Mutating a minibinder against a C-type lysozyme inhibitor domain-containing protein

The binder covered a patch of strands and loops on its target, a C-type lysozyme inhibitor domain-containing protein. One loop offered mostly small side chains and exposed backbone, while the strands beside it mixed aromatic, aliphatic and charged residues.

Target sequence: MKNCLMVAAALLTLSGCGLMSHSDPQQIETLHYTCGTMPLTVKLDNPQQQVSLILDGKPLTLKQQVAASGTRYSDGNYVFWSKGDGAFIERNDKIIIDDCQLQSGR

Starting binder, 94 residues: SLLVLKQLIESLMHEIRHLARKDEKGKHEKERERVLAKAKRTAKTSDSAEELKAAIRALIKFKRKLAEYVYPNKNNPDYQSIMSDLDKVENYLN

Structure prediction before any mutation:
Amino acid sequence: MKNCLMVAAALLTLSGCGLMSHSDPQQIETLHYTCGTMPLTVKLDNPQQQVSLILDGKPLTLKQQVAASGTRYSDGNYVFWSKGDGAFIERNDKIIIDDCQLQSGR
Amino acid sequence: SLLVLKQLIESLMHEIRHLARKDEKGKHEKERERVLAKAKRTAKTSDSAEELKAAIRALIKFKRKLAEYVYPNKNNPDYQSIMSDLDKVENYLN
Repeated sequence: MKNCLMVAAALLTLSGCGLMSHSDPQQIETLHYTCGTMPLTVKLDNPQQQVSLILDGKPLTLKQQVAASGTRYSDGNYVFWSKGDGAFIERNDKIIIDDCQLQSGR
Repeated sequence: SLLVLKQLIESLMHEIRHLARKDEKGKHEKERERVLAKAKRTAKTSDSAEELKAAIRALIKFKRKLAEYVYPNKNNPDYQSIMSDLDKVENYLN
């Protein structure tokens, strides 16, 4: 329908399709990462296309943005970027946390 | 739209910085800095779709080169994923 939005939809494949999946298509998920030795808990809000996390005691709410690869969330200063089971965090255009891995189970 | 093209430039620049952390000896550091600086200027100053697309193509070309250096085994799933995503962006530009 709208030409300009098709690219974002195609790149994101936002498929809340009701298919059997390995994860709950629910609206809010709690994701547990380990970044090196640091645990990181990320709350994913798919309907609002945002994530919430606490970093160094600072609560962050990051909104999804267009990305060429993976899924990028930002508030203009911080970026949480995930692709598959991996993720990293930037602050002011510098990577401050790398090699985050999504933990299956607990 | 011009906004989407500028957003793709920013995304590719961040993706290149992330991939470059695996270039531990810094073999491509000077070329990376030059390519990123030019793309940043273009995204900030241009309202031409053709100039923005050219910037995106330059970033794609550099990211492919960096990925080939970082991942010598082309069967590596990370290498294949990078190349597949870059193909999708390139197709969008056409």

The binder's first helix lay across the target's V66–S69 loop and its W81, F88 and I95, with polar links to target R72, E90 and D98. The fourth helix met the same loop and target K83. Each mutant was made from, and compared with, the best design so far, called the baseline. All structures and binding outcomes here were computed predictions, and none was measured in an experiment.

With L8E and E15D in the binder, predicted binding worsened greatly. Binder L8 had rested against target V66 and A68, while binder E15 had touched target W81 and hydrogen-bonded to the backbone of A68 and S69. The mutant could not be placed reliably on the target. A charge on a nonpolar patch and a shortened reach to the loop were both plausible costs, but they could not be separated.

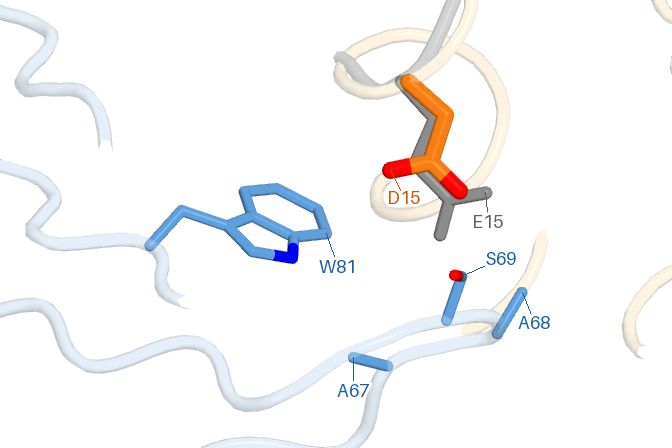
E15D is overlaid on the earlier pose, with the old side chain gray, the new one orange, and target A67, A68, S69 and W81 blue. These views use one predicted model apiece and draw its polar contacts as dashes; only those that persist from model to model count as bonds in the text.

Modelled affinity after E10K and E15F was sharply reduced, and no dependable binding pose emerged. Binder E10 had formed a salt bridge with target R72, which a lysine would tend to repel. Phenylalanine at position 15 had no polar group for the target loop's backbone. Either mutation could have been responsible.

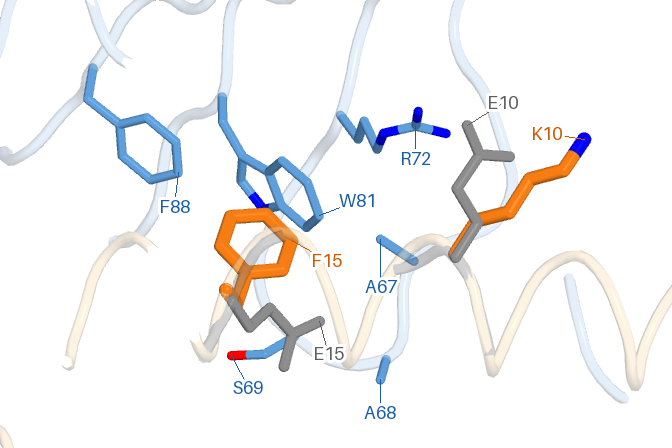
E15F and E10K are overlaid on the earlier pose, near target A68, S69, R72 and W81.

The E15Y mutant was predicted to be a far weaker binder than the baseline. Its placement was also uncertain, but this time position 15 alone was responsible. Although tyrosine can hydrogen-bond, its rigid ring probably could not follow glutamate's path between the target loop and W81.

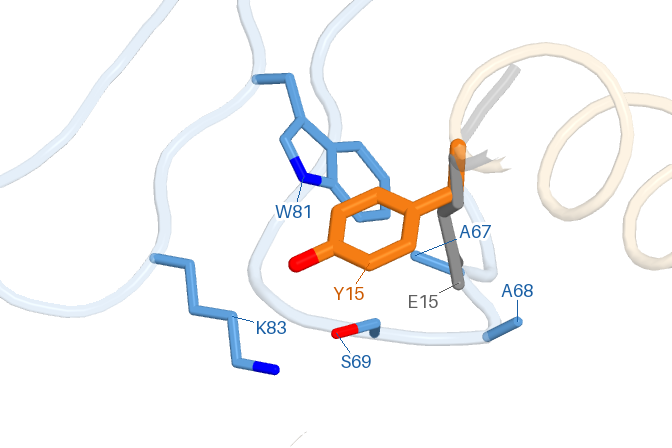
E15Y is shown with target A67, A68, S69, W81 and K83.

Against the baseline, the mutant carrying L8Y and S11I came out far worse in the predictions, with no trustworthy pose. Binder S11 had sat against target A67 and W81 and hydrogen-bonded to the backbone of A68. Isoleucine removed that hydroxyl and added branched bulk, though this pair alone could not show which mutation mattered.

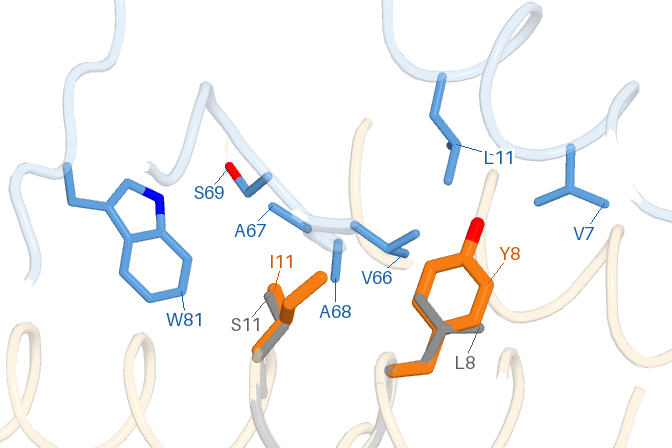
S11I and L8Y are overlaid on the earlier pose, near target V66, A67, A68 and W81.

R32M together with L86A gave a predicted gain, and both entered the baseline. Neither position, in the second and fourth helices respectively, touched the target steadily before or after. Elsewhere, binder V4 now met target V66, and binder Q7 hydrogen-bonded to the V66 backbone and, through its own backbone, to target R72. Binder H14 stopped leaning on target W81 and D93. The pair may have altered how the helices settled, but neither mutation could be credited alone.

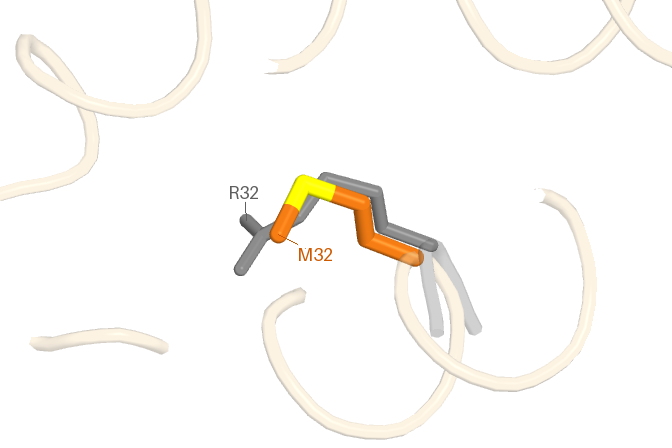
R32M is shown with no target residue close enough to draw.

When the binder carried V4A and H18Y, its expected affinity fell steeply. Alanine only grazed target V66, where valine had made firm contact. Tyrosine kept histidine's place against target F88 and I95 but lost the hydrogen bond to D98. Binder Q7, E10 and S11 also lost their links to target R72, so the disturbance ran along the helix, whichever mutation began it.

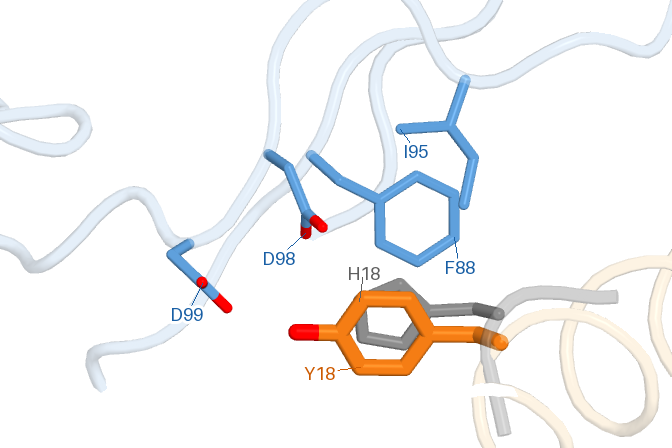
H18Y is shown with target F88, I95, D98 and D99.

With H14Y, predicted binding worsened greatly. In the baseline, binder H14 lay against target V79 and E90 and hydrogen-bonded to E90. The mutant had no reliable pose to inspect, but the longer ring may have fitted poorly between the first helix and the target's strands.

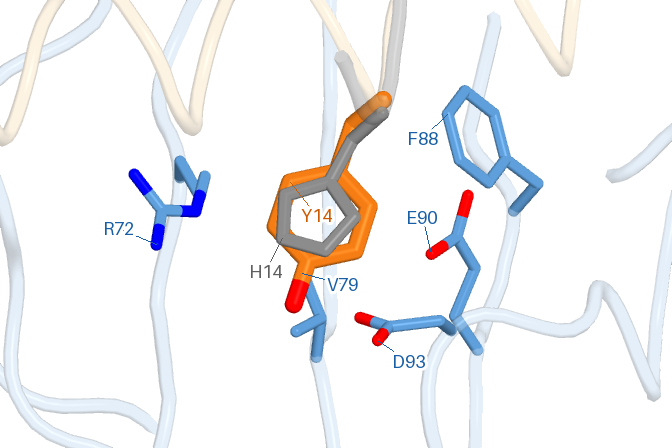
H14Y is shown with target R72, V79, F88, E90 and D93.

Computed affinity after S11F was much reduced, and the binder's position became uncertain. By now binder S11 touched target A67 and R72 while keeping its hydrogen bond to the A68 backbone. Like isoleucine, phenylalanine was larger and lacked the hydroxyl, which suggested a tight site suited to a small polar residue.

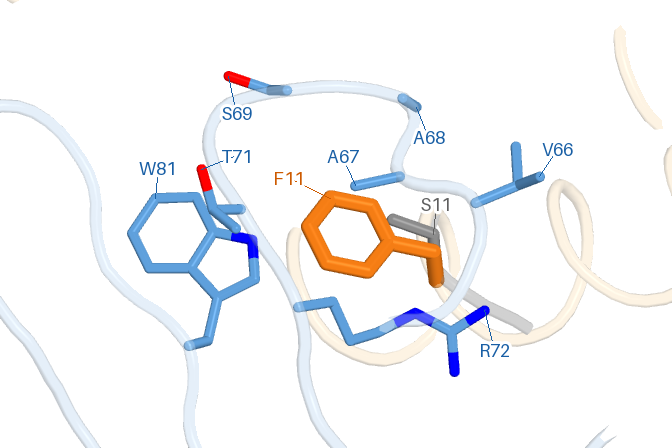
S11F is overlaid on the earlier pose, near target A67, A68, R72 and W81.

The D85E mutant was predicted to bind far more weakly than the baseline. From the fourth helix, binder D85 had hydrogen-bonded to target S69 and formed a salt bridge with K83. Glutamate kept the salt bridge and still touched S69, but lost the hydrogen bond. Binder V4 and Q7 lost contacts with target V66, while binder S11 and H14 moved against target W81. The extra methylene apparently shifted the binder despite preserving the charge.

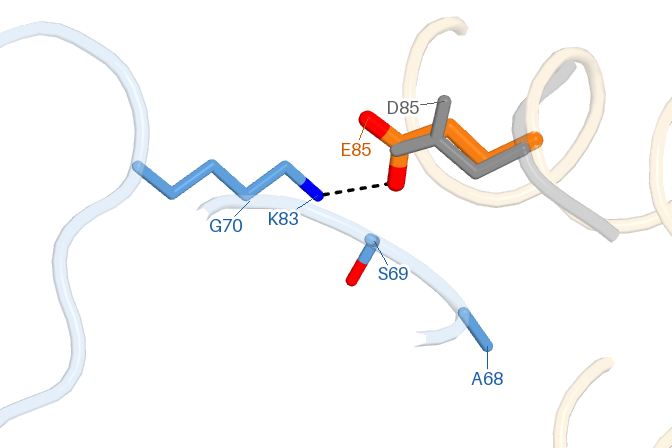
D85E is shown with target A68, S69, G70 and K83.

Compared with the baseline, H14K was far worse in modelled binding. The lysine formed salt bridges with target E90 and D93 and touched W81, but it also brought a positive charge close to target R72. Binder V4 and Q7 again lost contacts with target V66. Repulsion and poorer seating of the helix probably outweighed the new salt bridges.

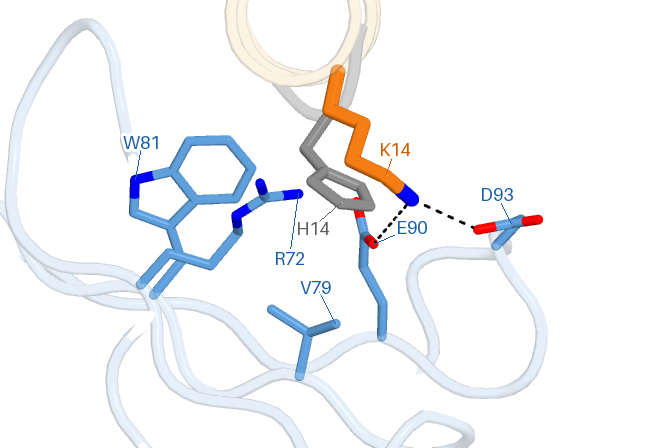
H14K is shown with target R72, V79, W81, E90 and D93.

L8Y by itself was predicted to be about neutral, so leucine stayed. Tyrosine covered target V66 and A68 as leucine had, and also reached A67 without evident benefit. This tolerance pointed to S11I as the likelier problem in the earlier pair, although the baseline had changed in between.

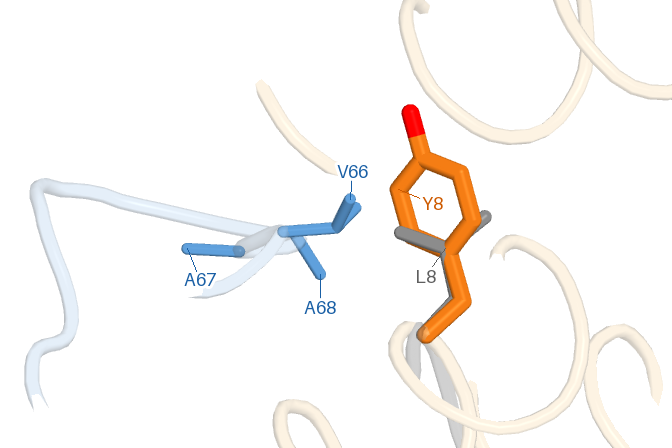
L8Y is shown with target V66, A67 and A68.

When the binder carried E33K, its predicted affinity rose, and the mutation joined R32M and L86A in the baseline. This second-helix position had no lasting target contact with either side chain, so the contacts did not explain the gain. Reversing the charge may have acted within the binder or at long range.

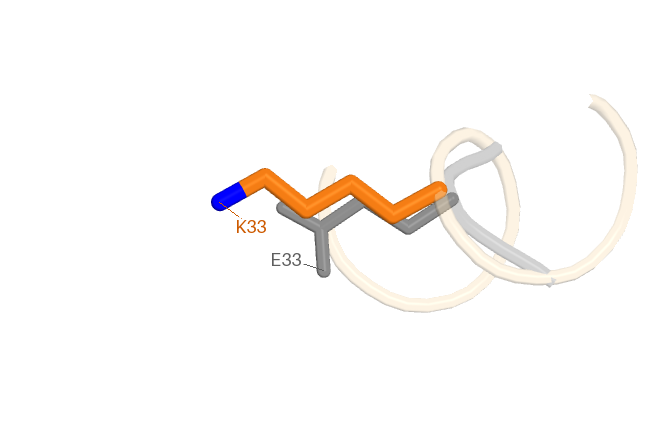
E33K is shown with no target residue close enough to draw.

With S81L, modelled binding worsened greatly, and the complex could not be predicted with confidence. Binder S81, in the fourth helix, had hydrogen-bonded to target K83. A leucine side chain cannot accept that bond, and its nonpolar bulk was probably a poor neighbor for the charged amine.

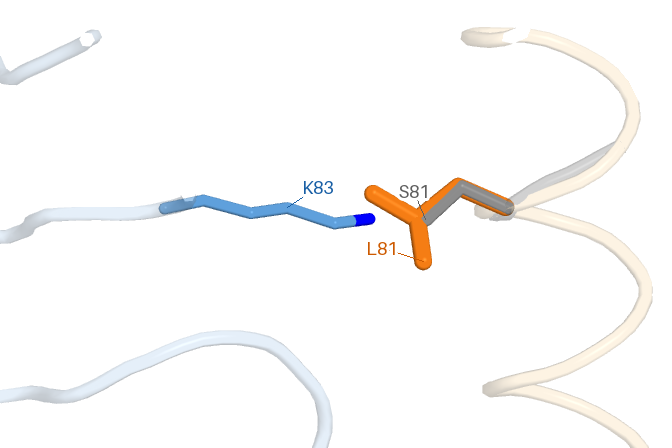
S81L is overlaid on the earlier pose, beside target K83.

Predicted affinity after S11Q was sharply reduced, again without a dependable pose. Glutamine can hydrogen-bond, so polarity alone did not seem enough to replace serine against the backbone of target A68. All three replacements at this position were larger than serine, making limited room the simplest inference.

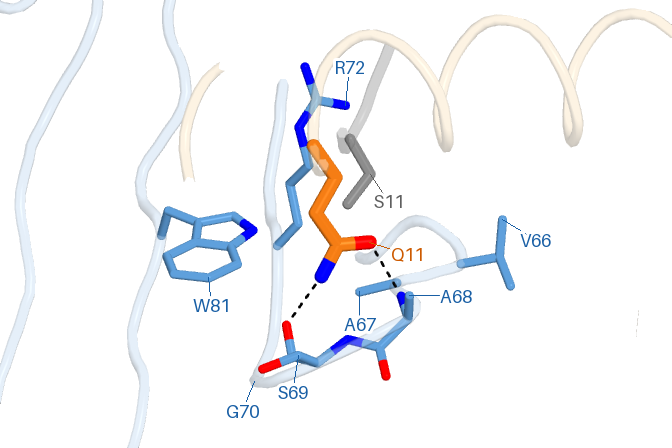
S11Q is shown with target A67, A68, S69, R72 and W81.

H14Y, now made on the baseline containing E33K, was again predicted to give a far weaker binder. This time a pose was available. Tyrosine lay against target R72, V79 and E90 but lacked histidine's hydrogen bond to E90. Binder V4 and Q7 lost contacts with target V66, and binder S11 left target R72, consistent with a bulky ring displacing the helix.

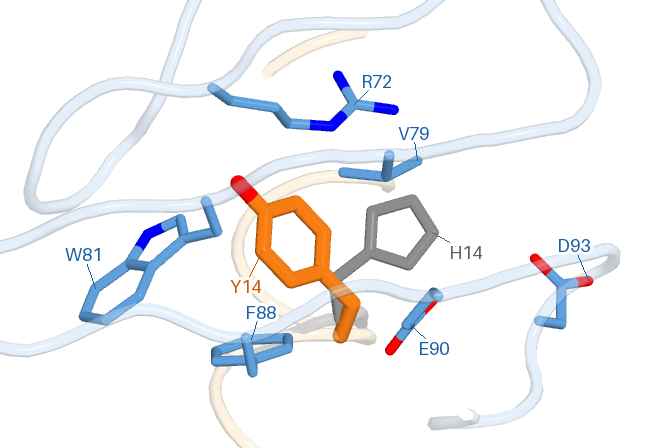
H14Y is shown with target R72, V79, W81, F88, E90 and D93.

Set against the baseline, D85A was far worse in computed binding. Alanine only brushed target A68 and S69, giving up the S69 hydrogen bond and the K83 salt bridge. Binder E15 gained a hydrogen bond to target S69, while binder H14 lost contact with target V79. Taken with D85E, this suggested that the site needed an acidic group at aspartate's particular reach.

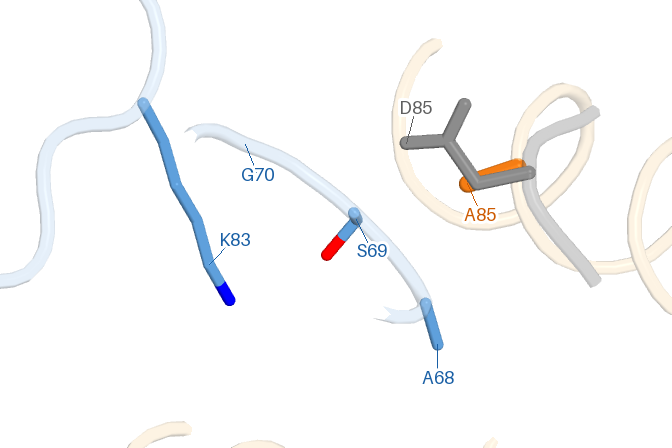
D85A is shown with target A68, S69, G70 and K83.

H14S gave a large predicted gain and was carried into the baseline. Serine kept a hydrogen bond to target E90, added one to R72, and touched F88 in place of V79. Binder Q7 traded its hydrogen bond to target Q65 for packing, Q7 and S11 released target R72, and binder E10 came near the like-charged target D93. A small, neutral hydroxyl could apparently serve both charged neighbors, without tyrosine's bulk or lysine's repulsion.

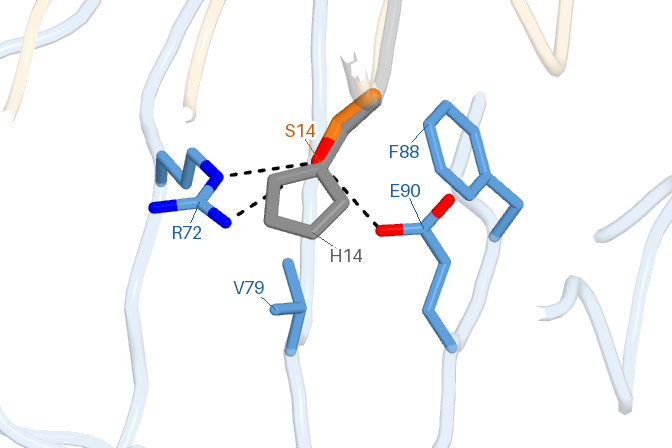
H14S is shown with the old binder overlaid on the new pose, near target R72, V79, F88 and E90.

When the binder carried Y92W, its expected affinity held roughly steady, and the baseline was kept. Binder Y92, in the fourth helix, had only skimmed target K2, and tryptophan made no consistent contact. There seemed to be little at stake at this edge of the interface.

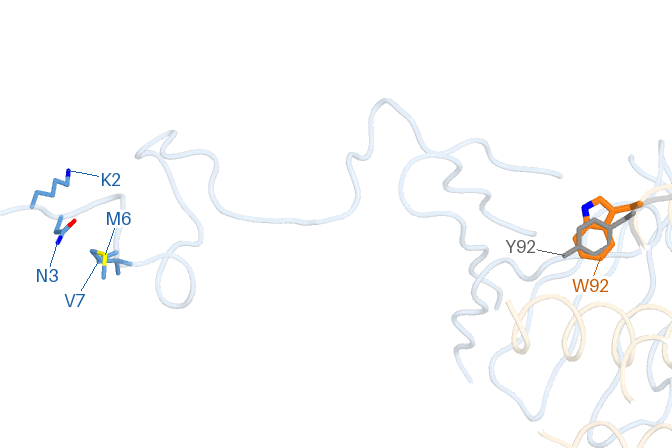
Y92W is shown with target K2, N3, M6 and V7.

With R21K, predicted binding stayed about the same, and arginine was retained. Lysine no longer packed against target D98, but it preserved the salt bridge to that residue and the contact with target I95. Either long, positively charged side chain seemed adequate at this point on the first helix.

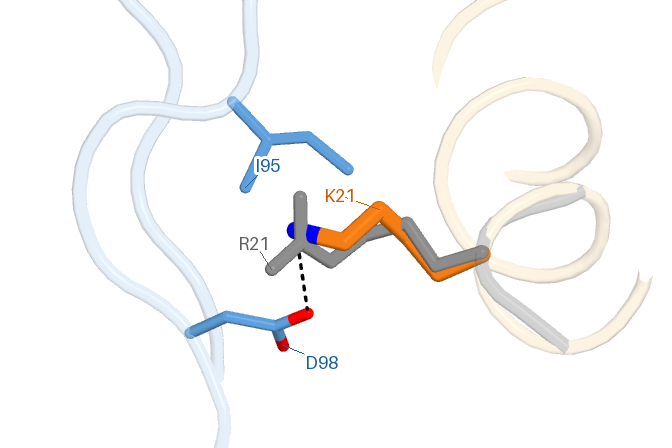
R21K is shown with target I95 and D98.

The best design overall carried H14S, R32M, E33K and L86A. It had a confidently modelled interface and was predicted to bind far better than the starting binder.

Final sequence: SLLVLKQLIESLMSEIRHLARKDEKGKHEKEMKRVLAKAKRTAKTSDSAEELKAAIRALIKFKRKLAEYVYPNKNNPDYQSIMSDADKVENYLN

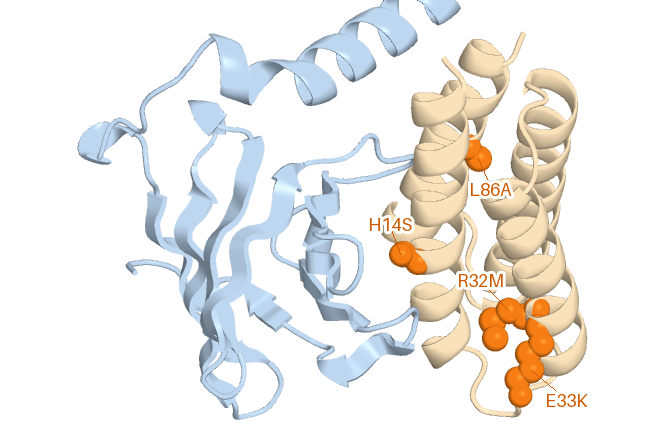
The whole final complex is shown with the target pale blue, the binder pale orange, and the side chains that differ from the start as orange spheres.

For this target, the predictions favored a first helix seated closely through small polar side chains. Binder S11 hydrogen-bonded to the backbone of target A68, binder S14 linked target R72 and E90, and the longer binder E15 reached the backbone of target S69. On the fourth helix, they favored serine at 81 and aspartate at 85, both engaging target K83, with the aspartate also holding target S69.

Around that core, binder V4, L8, L12 and V89 gave nonpolar cover to target V66 and A68, with tyrosine tolerated at position 8. Binder H18 and either arginine or lysine at 21 met target I95 and D98, though positions 4 and 18 were only mutated together. Binder R17 formed salt bridges with target E90 and D93, and binder K40 with D93, but neither was tested. Positions away from the interface also gave predicted gains.

The predictions argued against larger residues at binder position 11, tyrosine or lysine at 14, an aromatic ring at 15, nonpolar bulk at 81, and lengthening or removing the acid at 85. At these positions they favored side chains sized to make a particular hydrogen bond over those that simply offered more surface or more charge.